# Shaping a minibinder against an SMI1/KNR4 family protein

The target, an SMI1/KNR4 family protein from Bacillaceae: MNNYNFLLKYIVNEDNTQNMKHEFYPLKKDEIKSAEERMGLSFPKELRNFYMTIGYGFMHRDLENQFNRLIDPHSVVDIRLREDFYEFDPDLELYEDDTKLVFFEIVEGFYLSIDFKEQSGKNAVYFVDTLICDSFGEFLMRYDQNSKFYYDLLES

The starting design, a 64-residue minibinder: DFEEMPEKIAEYFVKLMSRLEEELNSPGISEVERLRIKNEMEEVVRKFVHMSRRIRLLEALAEQ

Co-folded model of the target and the binder:
Amino acid sequence: MNNYNFLLKYIVNEDNTQNMKHEFYPLKKDEIKSAEERMGLSFPKELRNFYMTIGYGFMHRDLENQFNRLIDPHSVVDIRLREDFYEFDPDLELYEDDTKLVFFEIVEGFYLSIDFKEQSGKNAVYFVDTLICDSFGEFLMRYDQNSKFYYDLLES
Amino acid sequence: DFEEMPEKIAEYFVKLMSRLEEELNSPGISEVERLRIKNEMEEVVRKFVHMSRRIRLLEALAEQ
């Protein structure tokens, strides 16, 4: 079981709505379940555990030119199914691999995906076809410490 | 079809923004919920601007 305790302090509540590096919003179990019903699939295990224990939201809020959205369950499904607003998104052409699920928006049109397939309980994270981390949990840990950590992986 | 895309995108944009504005104006809304809704509205606006630019670019390339 992944330990996301290092991110608990970034869950927004009435006492901590200002000057947060990350902003996470808790989810209800029903929001996660209903999104899975729409998709006809369970979320990848590491992502589902994150939704159940932390929620969704935004990382590195001080970066003006980035969105860094860890996407809510129903919007993830909208993206996968090309529904509503995402029906006309021309950038999703690069993200048609059904073995992966778009879950994170760096900036408009640039997404990260999580692999449905587990390797030793881990779901890998990709930028299109480029492996970023072997584990969603590892991705969050490294990304929390360094918002540019994967840039070196793309340039190596 | 490029001719239909701007109208449909605008339709979804208006629908989403109207829903979010209704939520934002709900009686008794908490500050946490207000922050969440404002972030979602920012997403919708940024995505709309981005898609509009992409459509304009694709139209320009199609004229060549």

The binder's first helix lies against a target loop bearing D84, F85, E87 and F88. Its second helix runs from target V12 and Y25, past F58, F67 and E108, to P90 and D91. All structures and outcomes here are computed, and none is measured. Substitutions always refer to the binder, and each mutant is compared with the working design, the best so far.

## 1. L16H/E31N

Binder L16 packs on target F85, while E31 grazes target E14. What does L16H/E31N do? It is predicted to improve binding and becomes the working design. H16 keeps the F85 contact and hydrogen-bonds to target D84, while N31 gains a backbone hydrogen bond with E14. Histidine plausibly suits a spot both aromatic and acidic, though either substitution could be responsible.

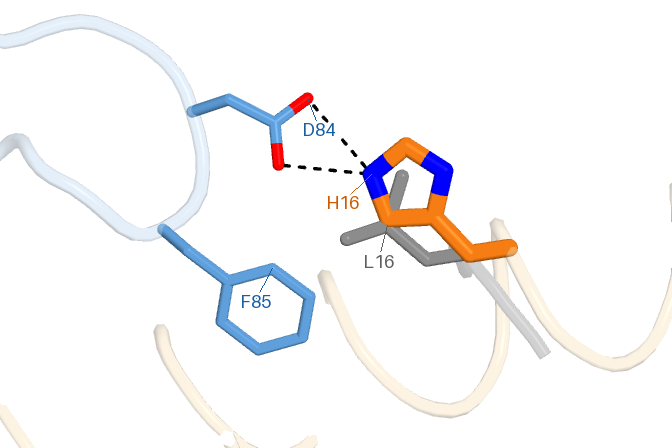
L16H beside target D84 and F85, with the old side chain gray, the new one orange and target residues blue. Here and below, any dashes link polar atoms that lie close in one sampled model; a bond that most other predictions lack is treated as absent in the text.

## 2. L35A

On the second helix, L35 rests on target T17 and Y25. What happens when it shrinks to alanine? Predicted binding is essentially unchanged, so leucine stays. A35 touches only Y25, suggesting that the T17 contact adds little.

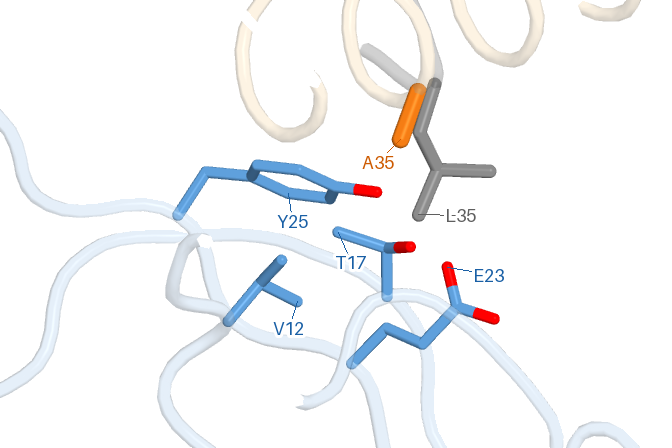
L35A near target T17 and Y25.

## 3. Y12R/E42A

Binder Y12 packs on target D84 and F85 and hydrogen-bonds to E87; binder E42 forms a salt bridge with target R61. How does Y12R/E42A fare? Predicted binding is far weaker, and the mutant is dropped. It has no reliable modeled placement, so new contacts cannot be read. Losing the ring, the salt bridge or both may be the cause.

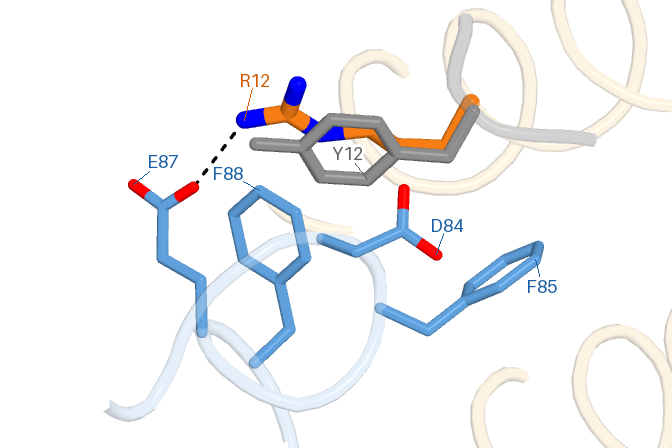
Y12R near target D84, F85, E87 and F88.

## 4. N39V/H50Y

Binder N39 hydrogen-bonds to target E23, Y25 and R61 and packs on F58. Binder H50 hydrogen-bonds to target D91 and packs on E108. Where does N39V/H50Y land? It scores about level with the working design and is not kept. Y50 reproduces the histidine's contacts, V39 retains only F58, and the E42 salt bridge disappears. Those polar bonds may be dispensable, or gains elsewhere may offset them.

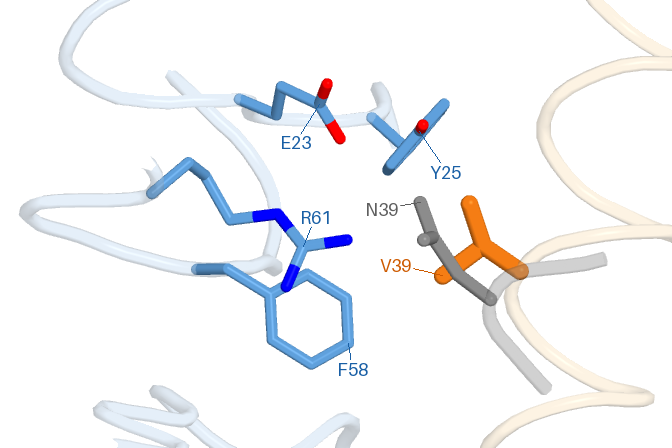
N39V among target E23, Y25, F58 and R61.

## 5. R46H/L58Q

Binder R46 packs on target F67 and E108, forming a salt bridge with the latter, while L58 only brushes target P90. What follows from R46H/L58Q? Predicted binding is greatly reduced, and neither substitution survives. H46 keeps F67 but loses E108, and Q58 has no stable contact. Shorter and mostly uncharged, histidine probably cannot replace arginine here, although Q58 may share the blame.

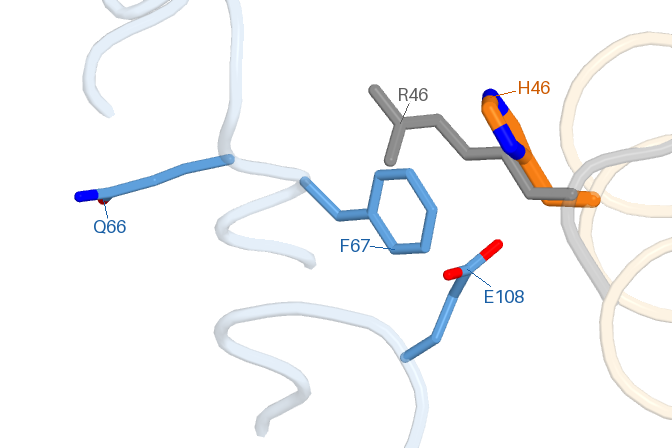
R46H near target F67 and E108.

## 6. E43V/V45E/H50Y

Binder E43 lies against target F58, F67 and R69, pairing with the arginine's charge. V45 has no lasting target contact, and H50 meets target D91 and E108. What comes of E43V/V45E/H50Y? Predicted binding is stronger, and all three are carried forward. V43 keeps the packing without the salt bridge, E45 stays off the target, and Y50 holds the histidine's partners. This largely aromatic patch may prefer a nonpolar neighbor, but V43 is not tested alone.

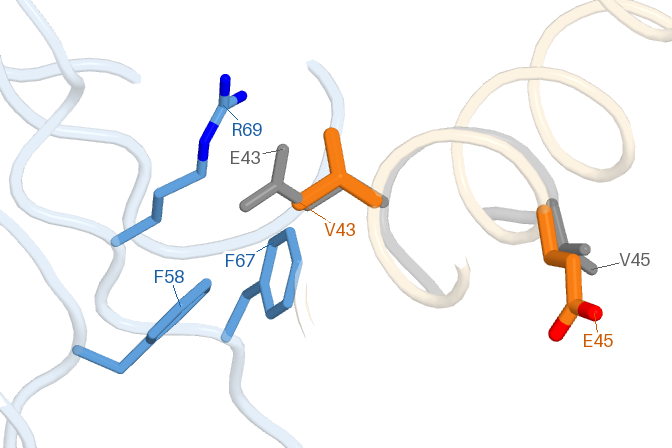
E43V and V45E, with target F58, F67 and R69.

## 7. S30I/L35F/V43I

Loop residue S30 skims target E14, L35 touches target T17 and Y25, and V43 sits on target F58, F67 and R69. What does the bulkier S30I/L35F/V43I bring? Predicted binding hardly moves, and the working design stands. I30 packs on E14, F35 keeps only T17, and I43 matches valine's contacts. The extra bulk seems tolerated without net benefit.

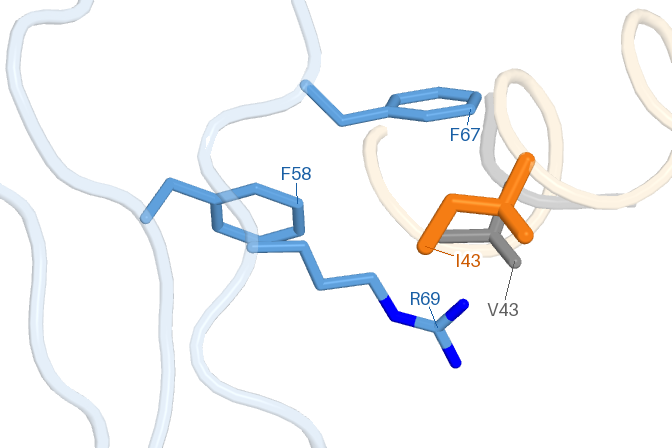
V43I against target F58, F67 and R69.

## 8. N39W/E42Q/R46A

Binder N39 bonds to target E23, Y25 and R61, while E42 and R46 form salt bridges with target R61 and E108. What is the effect of N39W/E42Q/R46A? It is predicted to impair binding and is discarded. W39 packs on target F58 and R61 and still bonds to E23, but both salt bridges vanish. Binder K47 also loses target F85 and Y111. Lost charge pairing is a plausible cause, as is crowding by tryptophan.

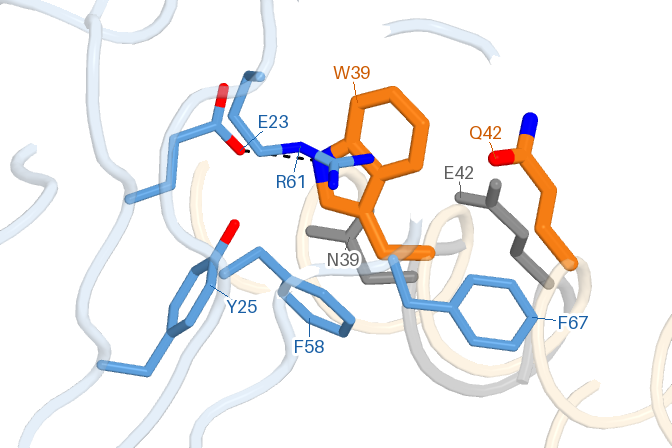
N39W and E42Q near target E23, Y25, F58, R61 and F67.

## 9. P6L

Binder P6, in the first helix, makes no consistent contact with the target. Does P6L matter? The mutant scores above the working design and replaces it. L6 also stays clear of the target, and although binder Y50 gains target G109, the contacts offer no clear explanation. Leucine favors helices more than proline does, so it may steady the fold.

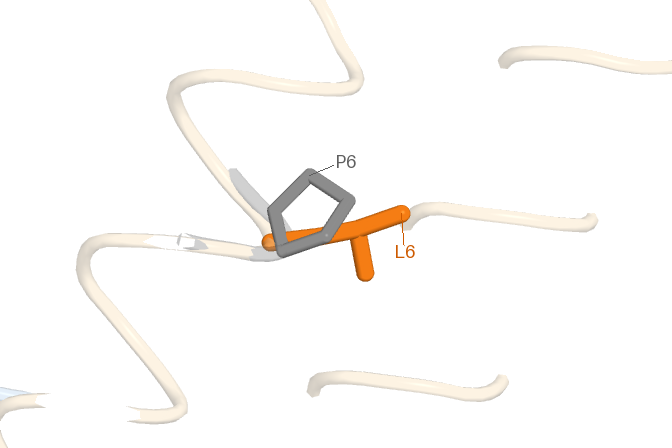
P6L, with no target residue close enough to draw.

## 10. L35G

Binder L35 still lies on target T17 and Y25. What if L35G removes its side chain? Predicted binding stays about the same, and leucine remains. G35 scarcely reaches Y25, so, as with alanine, packing here appears to contribute little.

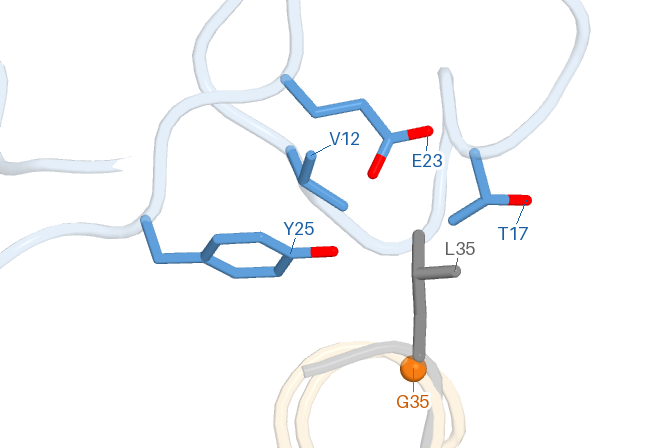
L35G near target T17 and Y25.

## 11. N39S/M51A

Binder N39 bonds to target E23, Y25 and R61 and touches F58; M51 packs on target F88 and D89. How does the smaller pair N39S/M51A do? Predicted binding is improved, making this the working design. S39 keeps only F58, and A51 grazes target F85. Meanwhile, binder F13 gains F85 and I55 gains F88. Smaller side chains may let the helices settle against this aromatic loop, though the credit cannot be divided.

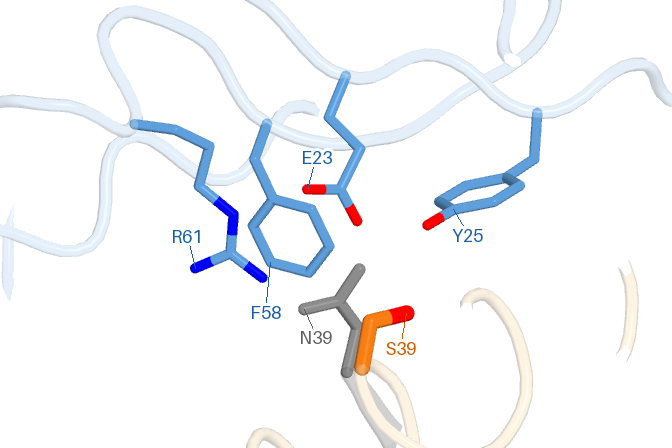
N39S among target E23, Y25, F58 and R61.

## 12. L35V/E40K/V44L

Binder L35 now touches target V12, T17 and Y25, E40 hydrogen-bonds to target Y56, and V44 packs on target F85. How does L35V/E40K/V44L compare? It scores below the working design and is set aside. V35 keeps only T17, and K40 loses the hydrogen bond. L44 still meets F85, but binder H16 and K47 no longer do. Given the tolerance at 35, charge reversal at 40 or crowding at 44 seems the likelier cause.

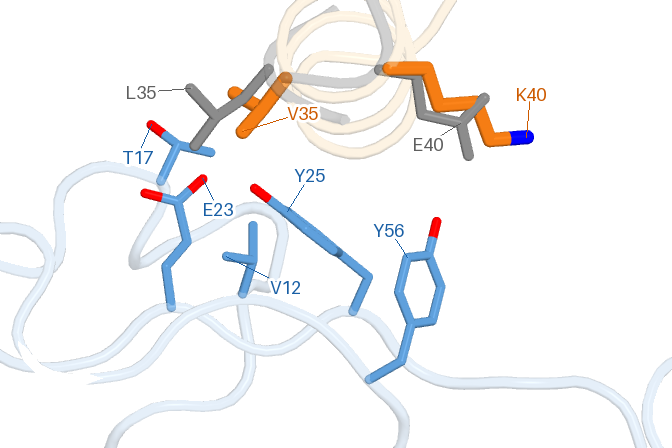
L35V and E40K near target V12, T17, Y25 and Y56.

## 13. R36Y/R54V

Binder R36 leans on target Y25, while R54 packs on target P90 and pairs with D91. What does R36Y/R54V yield? Predicted binding is weaker, so both arginines stay. Y36 adds packing on target Y56, and V54 keeps P90 but cannot form the salt bridge. That loss may outweigh the added aromatic contact.

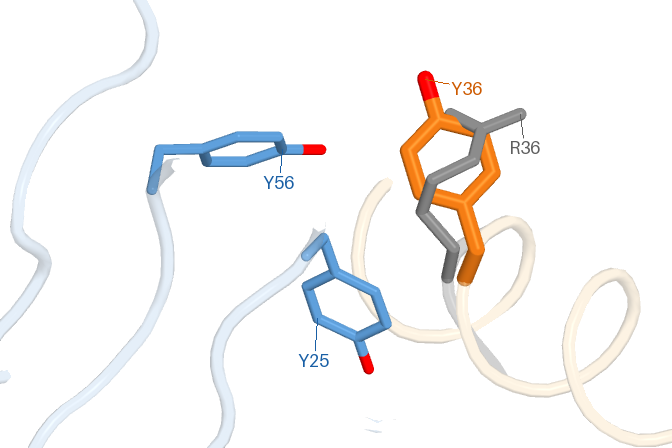
R36Y beside target Y25 and Y56.

## 14. H16W/N31R

Binder H16 hydrogen-bonds to target D84 and packs on F85, while N31 now sits at the fringe of target E14. What results from H16W/N31R? The pair is predicted to impair binding and is not retained. R31 gains hydrogen bonds to target T17 and the E14 backbone, but W16 loses D84, and binder K8 loses its salt bridge with target E87. Together with the first mutant, this hints that reaching D84 matters.

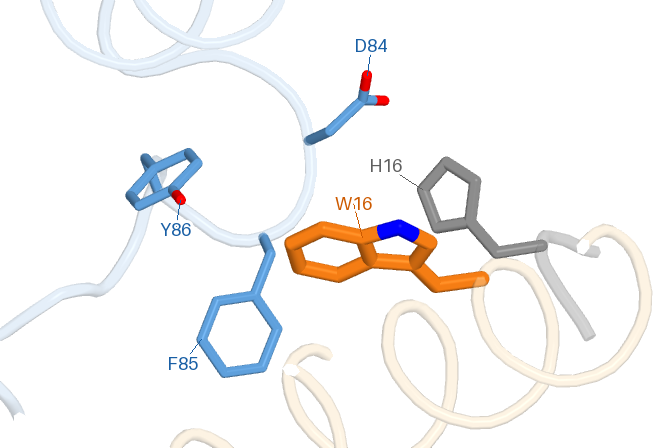
H16W near target D84, F85 and Y86.

## 15. K47L/L58M

Binder K47 packs on target F85 and Y86, forms a salt bridge with E105 and hydrogen-bonds to Y111. Binder L58 rests on target P90. What does K47L/L58M change? Predicted binding is much the same, so the mutant is passed over. L47 keeps the aromatic packing, M58 keeps P90, and binder Y50 gains a hydrogen bond to target D89. Lysine's polar bonds may be expendable or compensated.

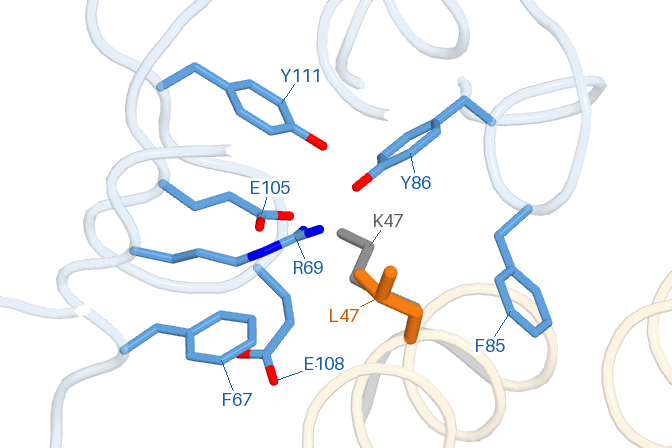
K47L among target F85, Y86, E105 and Y111.

## 16. L35H

Binder L35 contacts target V12, T17 and Y25. How does polar histidine do in its place? L35H scores about even with the working design and is not adopted. H35 hydrogen-bonds to Y25 and the T17 backbone but leaves V12. Again, this position seems largely indifferent to side-chain chemistry.

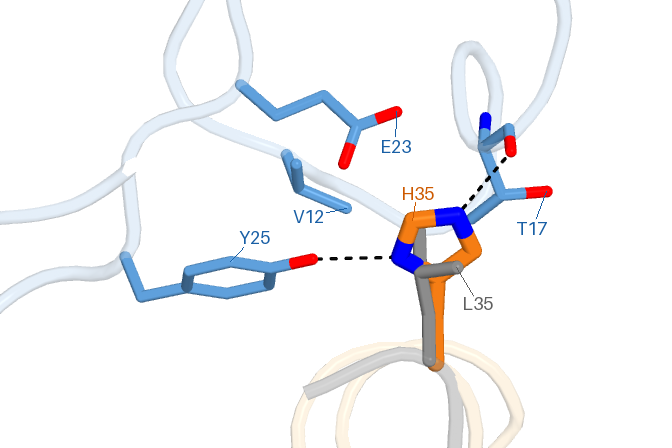
L35H near target V12, T17 and Y25.

## What this target wants

The best design is mutant 11, carrying P6L/L16H/E31N/N39S/E43V/V45E/H50Y/M51A. It has a confidently modeled interface and far stronger predicted binding than the start.

Its sequence: DFEEMLEKIAEYFVKHMSRLEEELNSPGISNVERLRIKSEMEVVERKFVYASRRIRLLEALAEQ

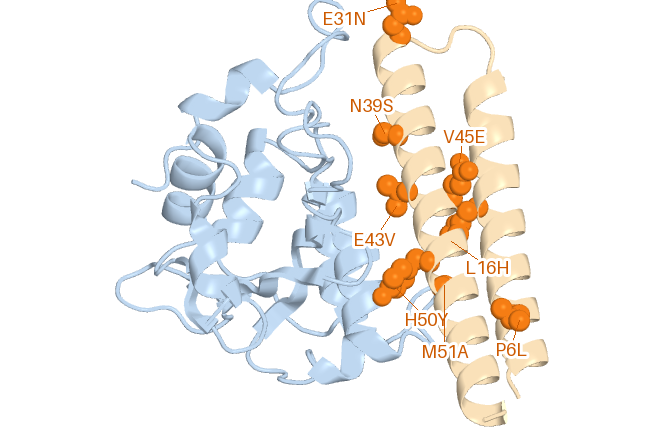
The final complex, with the target pale blue, the binder pale orange and substituted side chains as orange spheres.

The predictions favor surrounding target F85 and F88 with nonpolar and aromatic side chains, here binder M5, I9, Y12, F13, V44, F48 and I55. At that patch's acidic edge, binder Y12 and H16 supply hydrogen bonds to target E87 and D84. The better designs also have a nonpolar residue at binder 43 against target F58 and F67, small residues at 39 and 51, and leucine in place of proline at 6.

The predictions further favor keeping binder R46 and R54 opposite target E108 and D91. Binder 35 accepts many side chains, and 47 appears to tolerate leucine. Changes to avoid include removing those arginines, replacing Y12 and E42 together, placing tryptophan at 16 or 39, and combining lysine at 40 with leucine at 44. Each warning comes from a mutant with several substitutions, so the blame on any one position remains an inference.